# Design review: a minibinder for a family 25 glycoside hydrolase

The target is a glycoside hydrolase family 25 protein from Bacillales.

Target sequence: MQSRSESDVKGIDVSHWEGKIDWEKVKLEGFQFAYVKASESTSTKDPNFSRNVNGAKAAGLLVGAYHFARPDKNKASDEAEHFVSFLTQYPTDLLPVLDLEEPEDPKKISVTALVQWVQSFINVVKGKTGRDVMLYTGS

Starting binder: RRREWEWVRRNGDRVPKLALQLAAGLLGVAEDDVDVVVEDGRAFFYPVGADPDDDDNVVPILFDDDDQ

All structures and binding effects described here come from computation, and none has been measured.

## The binder's helix and pairing strand

Candidate 1 makes the mutations G25->L, L26->A and L62->F in the starting binder, the first template. In the binder's helix, G25 grazes target V115, and L26 rests on target V118 and Q119. Binder L62 lies against target M134 and Y136 while its backbone pairs with target L135 and T137. The result is a far poorer predicted binder. It cannot be placed reliably on the target, so contacts cannot identify the cause.

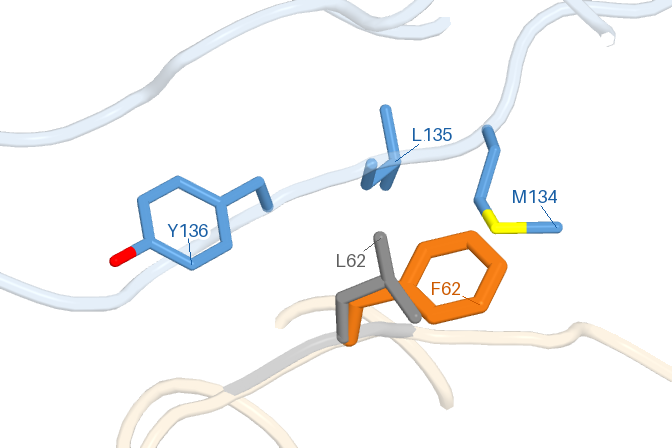
L62->F, overlaid on the template's pose near target M134, L135 and Y136, with the old side chain gray, the new one orange and target residues blue. These views use one predicted model apiece and draw its polar contacts as dashes; the text counts only contacts that most of the models share.

Candidate 2 combines R3->Q, L26->V, I61->M and L62->F. Binder R3 has no lasting partner, I61 leans on target L135, and the two leucines sit as above. It underperforms badly in silico, with no dependable binding arrangement. Both candidates so far shorten residue 26 and enlarge residue 62, making either change a suspect.

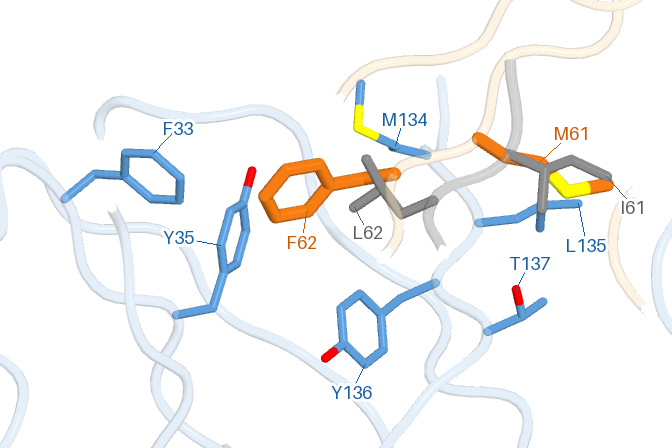
L62->F and I61->M beside target M134, L135, Y136 and T137.

Candidate 3 carries W5->H, Q21->L and F63->S. Binder W5 covers target T137 to S139 and hydrogen-bonds to the backbone of the last; Q21 meets target V111, and F63 skims target Y136 and T137. The set is predicted to be harmful. Its placement is uncertain, so the loss of two large hydrophobic rings is only a possible explanation.

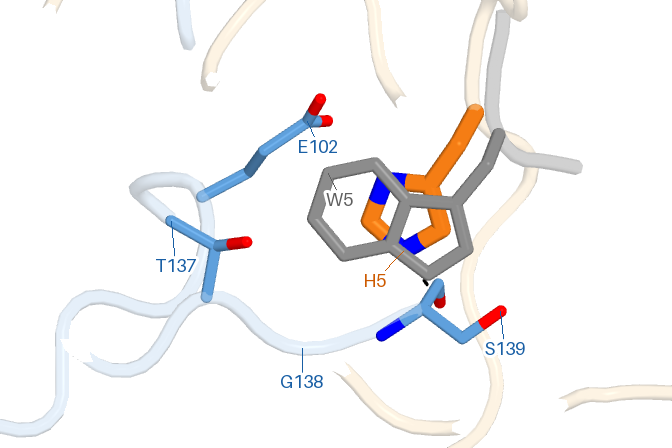
W5->H with target E102, T137, G138 and S139.

Candidate 4 introduces R9->N, K17->R, D40->N and L62->A. Of the old residues, only L62 consistently touches the target, along M134 to T137. This candidate outperforms the start in silico and becomes the template, with all four mutations.

The binder shifts position. Its A62 keeps the backbone bonds to target L135 and T137 and still touches target Y136, while N40 gains a hydrogen bond to the backbone of target S7. A smaller residue 62 may let the strands settle together, and a neutral residue 40 may suit the neighborhood of target E6 and D8, but neither effect is isolated.

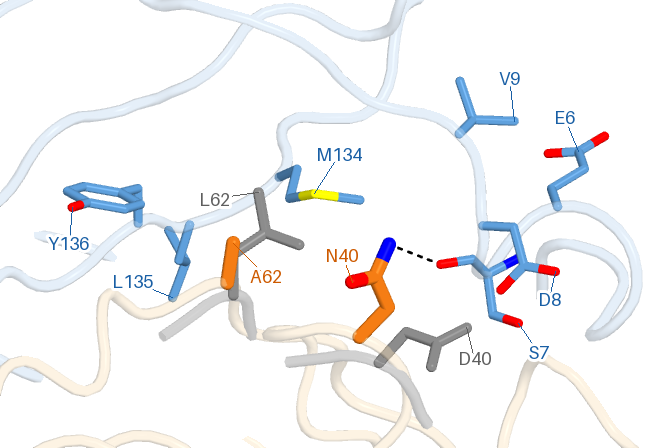
L62->A and D40->N with target E6 to V9 and M134 to Y136.

## The binder's sheet

Candidate 5 tries F44->V, V58->W, A62->I and D66->S. Binder F44 contacts target M1, V58 is unengaged, A62 sits against target Y136, and D66 brushes target S139. Together the mutations are predicted to diminish binding. I62 keeps the backbone pairing and reaches target M134, but binder R42 loses that same partner, and the other new residues hold nothing. Bulk at 62 may simply displace a neighbor's contact.

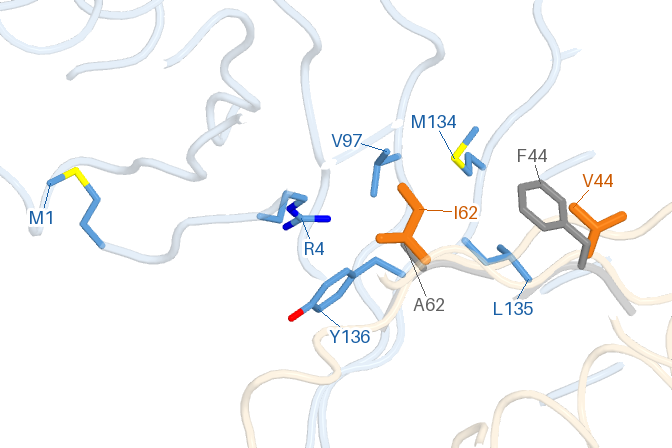
A62->I and F44->V among target M1, R4, M134 and Y136.

Candidate 6 contains E39->Q, F44->Y, I61->L and A62->G, at positions that touch target R4, M1, L135 and Y136, respectively. It is a poorer predicted binder than the template. Although L61 adds contact with target T137, Q39 and Y44 disengage, and G62 retains only its backbone bonds. Glycine lacks alanine's methyl group and tends to loosen strands, which may contribute.

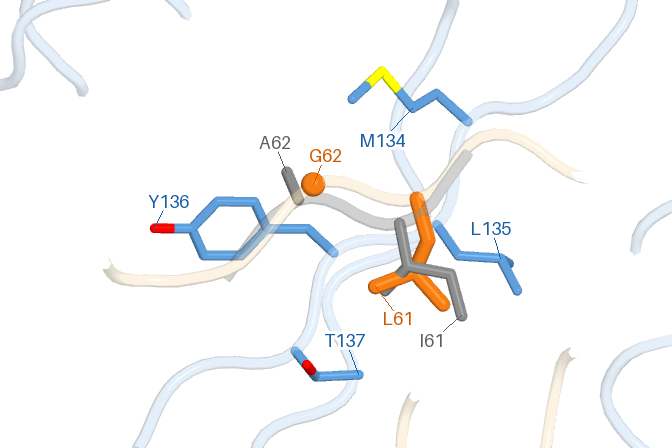
A62->G and I61->L along target M134 to T137.

## The helix face and binder position 39

Candidate 7 brings together L18->N, Q21->F, L26->F and E39->K. Binder L18 lightly meets target V111, L114 and T137; Q21 lies on target V111, L26 on target V118 and Q119, and E39 on target R4. The combination is predicted to destabilize the complex severely, and no trustworthy pose emerges. Two new rings might crowd the helix face, and lysine might repel target R4.

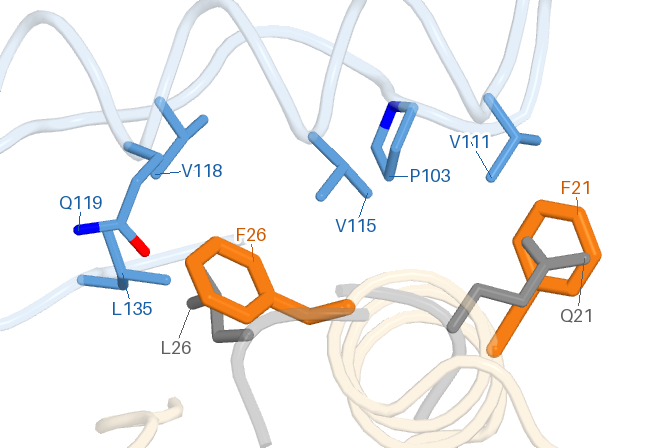
L26->F and Q21->F facing target V111, V115, V118 and Q119.

In candidate 8, the mutations are P16->Q, L26->N and I61->V. Binder P16 just reaches target T137, L26 occupies the target's V118 and Q119 patch, and I61 adjoins target L135. Predicted binding is greatly diminished, and the binder's position is unresolved. A polar amide would plausibly be a poor substitute for leucine against a valine.

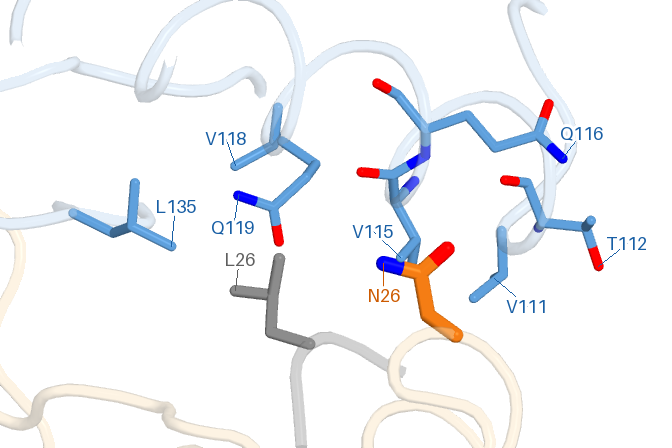
L26->N, superimposed on the template's pose, near target V115, V118 and Q119.

Candidate 9 makes V37->K, E39->Y and V58->K. Neither binder valine engages the target, whereas E39 lies against target R4. It underperforms the template in silico. None of the new side chains finds a stable partner. Losing an acid beside an arginine may matter, as may replacing the sheet-favoring V37.

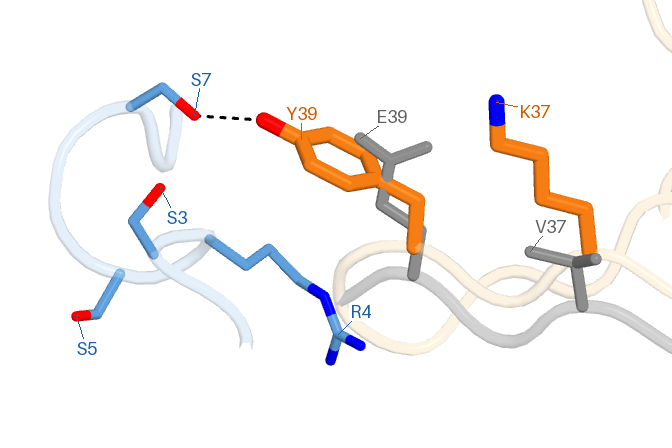
E39->Y and V37->K near target S3, R4, S5 and S7.

Candidate 10 applies L22->F, E39->H, P52->Y and D66->N. Binder L22 nestles against target L114 and V115, and E39 against target R4; P52 and D66 graze target M1 and S139, respectively. These mutations are predicted to be very harmful. No reliable complex is available to inspect, though phenylalanine may be too broad for the space between the helices.

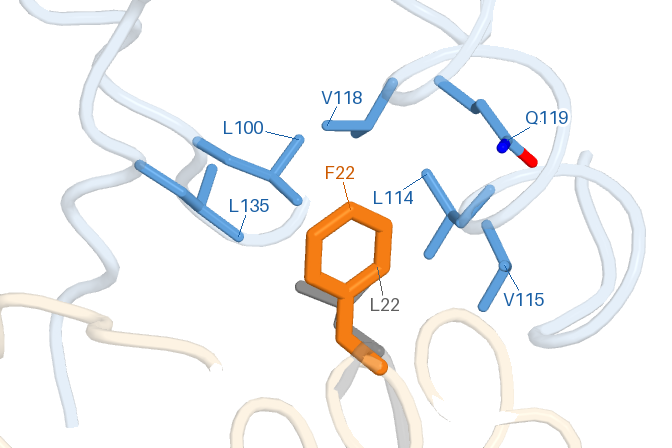
L22->F opposite target L114, V115 and V118.

## The strand's end and nearby loops

Candidate 11 has L18->V, A62->R, F63->M and D64->E. Binder A62 pairs with the target strand and touches target Y136. The others make only glancing contact: L18 around target L114, and F63 and D64 around target Y136 and T137. The outcome is a poorer predicted binder.

Yet R62 keeps the pairing and forms a salt bridge with target D13, E64 makes a backbone bond with target T137, and V18 reaches target P103 and E104. These contacts do not explain the decline, and they show that a new salt bridge need not mean a better design.

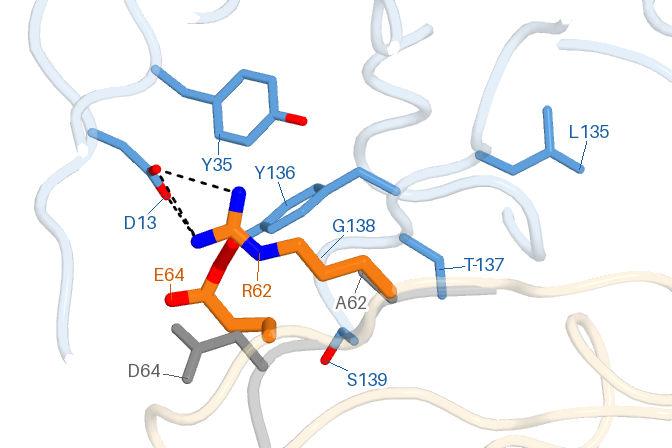
A62->R and D64->E with target D13 and L135 to S139.

Candidate 12 combines L22->P, E39->Y, N40->L and Q68->Y. Binder L22 contacts target L114 and V115, E39 meets target R4, N40 bonds to target S7, and Q68 is free. In silico it underperforms by a wide margin, leaving no credible docking. Proline probably disrupts the helix, and leucine at 40 cannot make a side-chain hydrogen bond.

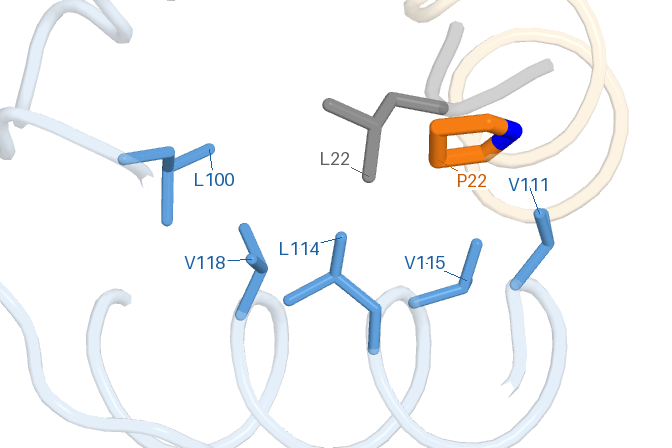
L22->P, placed on the template's pose, beside target L114, V115 and V118.

Candidate 13 introduces W5->N, R10->I and Y46->W. None of the old residues holds the target in this template, including W5, which did at the start. The trio is predicted to stabilize the complex and is carried forward as the new template. N5 touches target S139 and hydrogen-bonds to its backbone, while the unchanged binder D64 settles against target G138 and S139, with a backbone bond to the former. I10 and W46 stay out of contact, so a closer fit around the small, polar N5 is a likely but unproven reason.

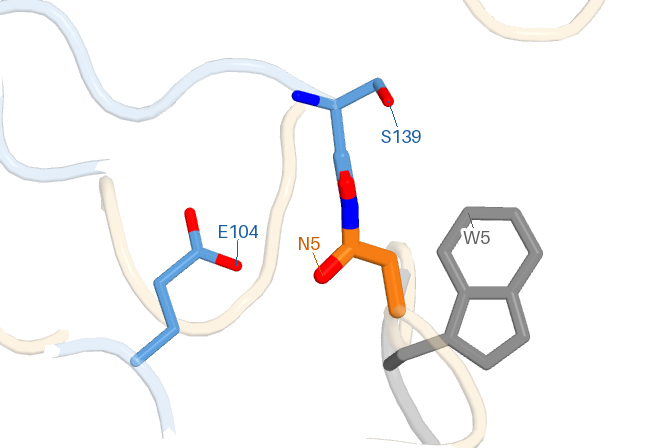
W5->N near target E104 and S139.

## The helix and its flanking positions

Candidate 14 carries R1->Q, P16->N, L18->A and L26->S. Binder R1 is unengaged, P16 skims target T137, L18 skims target L114 and T137, and L26 now spans target V118, Q119 and I122. This is a much poorer predicted binder. Its geometry is uncertain, but serine seems too small and polar for that largely hydrophobic patch.

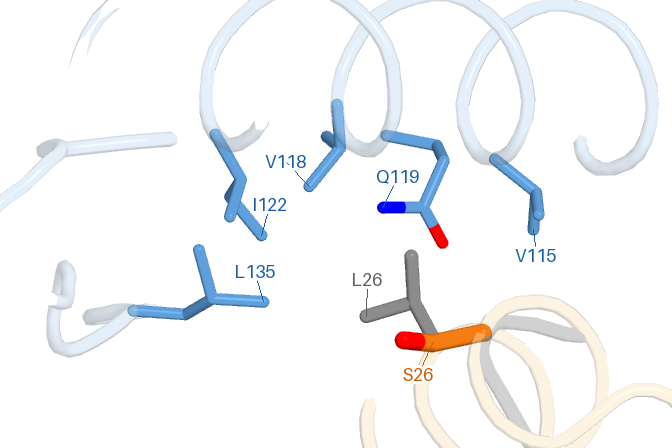
L26->S, overlaid on the template's pose, facing target V118, Q119 and I122.

Candidate 15 makes R2->N, L18->K, L26->A and R42->F. Binder R2 has no regular partner, the leucines sit as just described, and R42 rests on target M134. The set is predicted to diminish binding sharply. A26 retains only a faint touch on target Q119. Meanwhile K18 hydrogen-bonds to the backbone of target L100, F42 keeps target M134, and binder L22 gains target V118 and L135. These gains apparently cannot replace L26, though bringing a lysine against target L114 may also be costly.

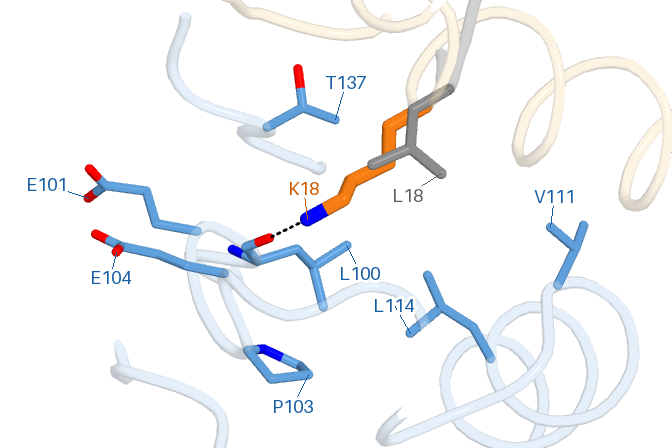
L18->K among target L100, L114 and T137.

Candidate 16 tries D13->I, L27->R and F44->Y, all at binder positions that lack persistent target contact in this template. They are predicted to be harmless but bring no clear gain, so the template stays. The new residues are equally uninvolved, which fits the outcome, although binder L26 picks up target V115.

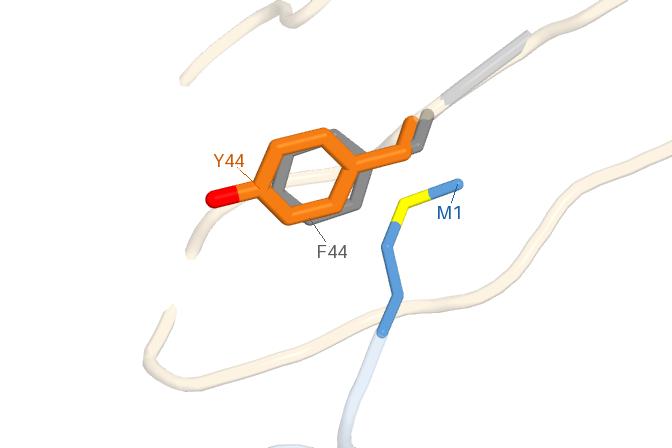
F44->Y with target M1.

Candidate 17 contains L18->F, L22->F and I61->Q. Binder L18 brushes target L114 and T137, L22 presses on target L114 and V115, and I61 on target L135. The mutations are predicted to destabilize the complex greatly, and no clear binding mode remains. Crowding by the rings and a polar group against target L135 are both plausible causes.

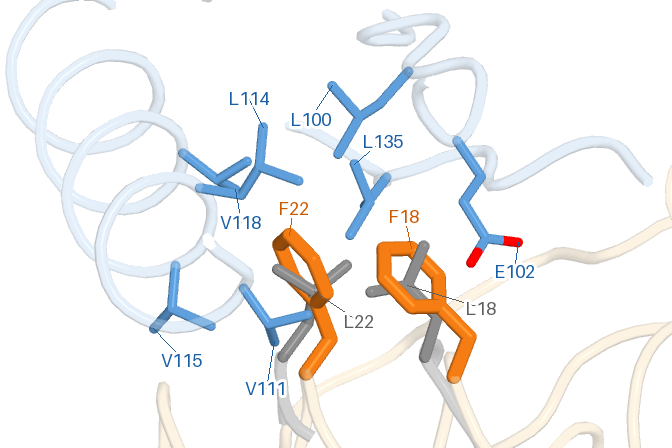
L22->F and L18->F near target V111, L114, V115 and L135.

Candidate 18 applies R3->D, L27->R, R42->V and F44->Y. Among these binder positions only R42 has a consistent partner, target M134. The combination is predicted to boost binding, and all four mutations are kept. None of the new residues engages the target, but binder R2 now hydrogen-bonds to the backbone of target T137 and S139. Since L27->R and F44->Y also appear in the neutral candidate 16, an indirect effect of R3->D or R42->V seems more likely, perhaps through repositioning of the binder's N-terminus.

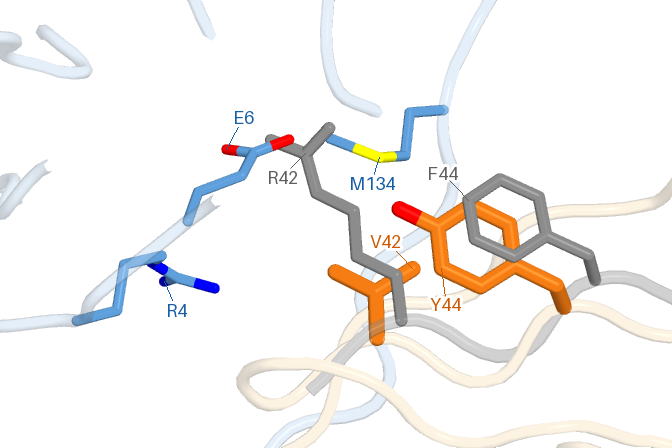
R42->V and F44->Y with target R4, E6 and M134.

## The whole interface

Candidate 18, which inherits the mutations of candidates 4 and 13, is the best design overall. It is a far better predicted binder than the start, and its interface is modelled with confidence.

Final binder: RRDENEWVNINGDRVPRLALQLAAGLRGVAEDDVDVVVENGVAYFWPVGADPDDDDNVVPIAFDDDDQ

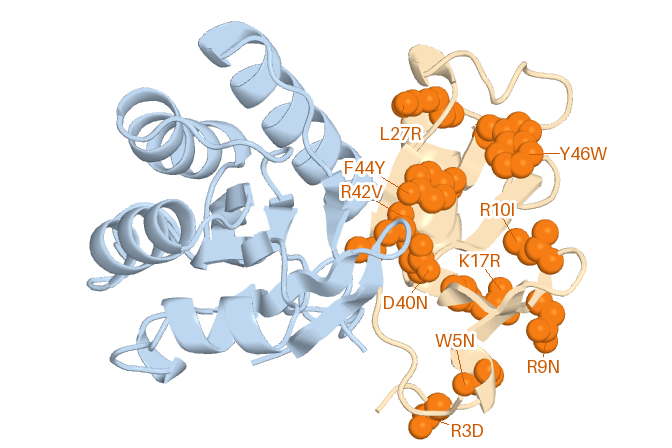
The final complex, with the target pale blue, the binder pale orange and side chains that differ from the start as orange spheres.

The predictions favor a binder helix with leucines at 22 and 26 against target L114, V115, V118 and Q119, flanked by L18 and Q21. Every candidate that replaces L22 or L26 fares far worse, so smaller, polar or aromatic residues at 26, and phenylalanine or proline at 22, are best avoided. Because mutations always come in groups, each positional preference is an inference.

They also favor a binder strand that pairs with the backbone of target L135 and T137, with isoleucine at 61 and alanine at 62. Candidates with glycine or larger side chains at 62 all fall short of those with alanine that serve as templates, even when the pairing survives.

At the edges, the predictions favor polar residues. Binder N40 lies by target S5 and E6, and no candidate that replaces E39 improves. Binder R1, R2 and D64 hydrogen-bond along target Y136 to S139, and R2 adds a salt bridge to target E104. The favored approach is to preserve the aliphatic helix face, keep alanine at 62, and seek further gains in the polar loops around them.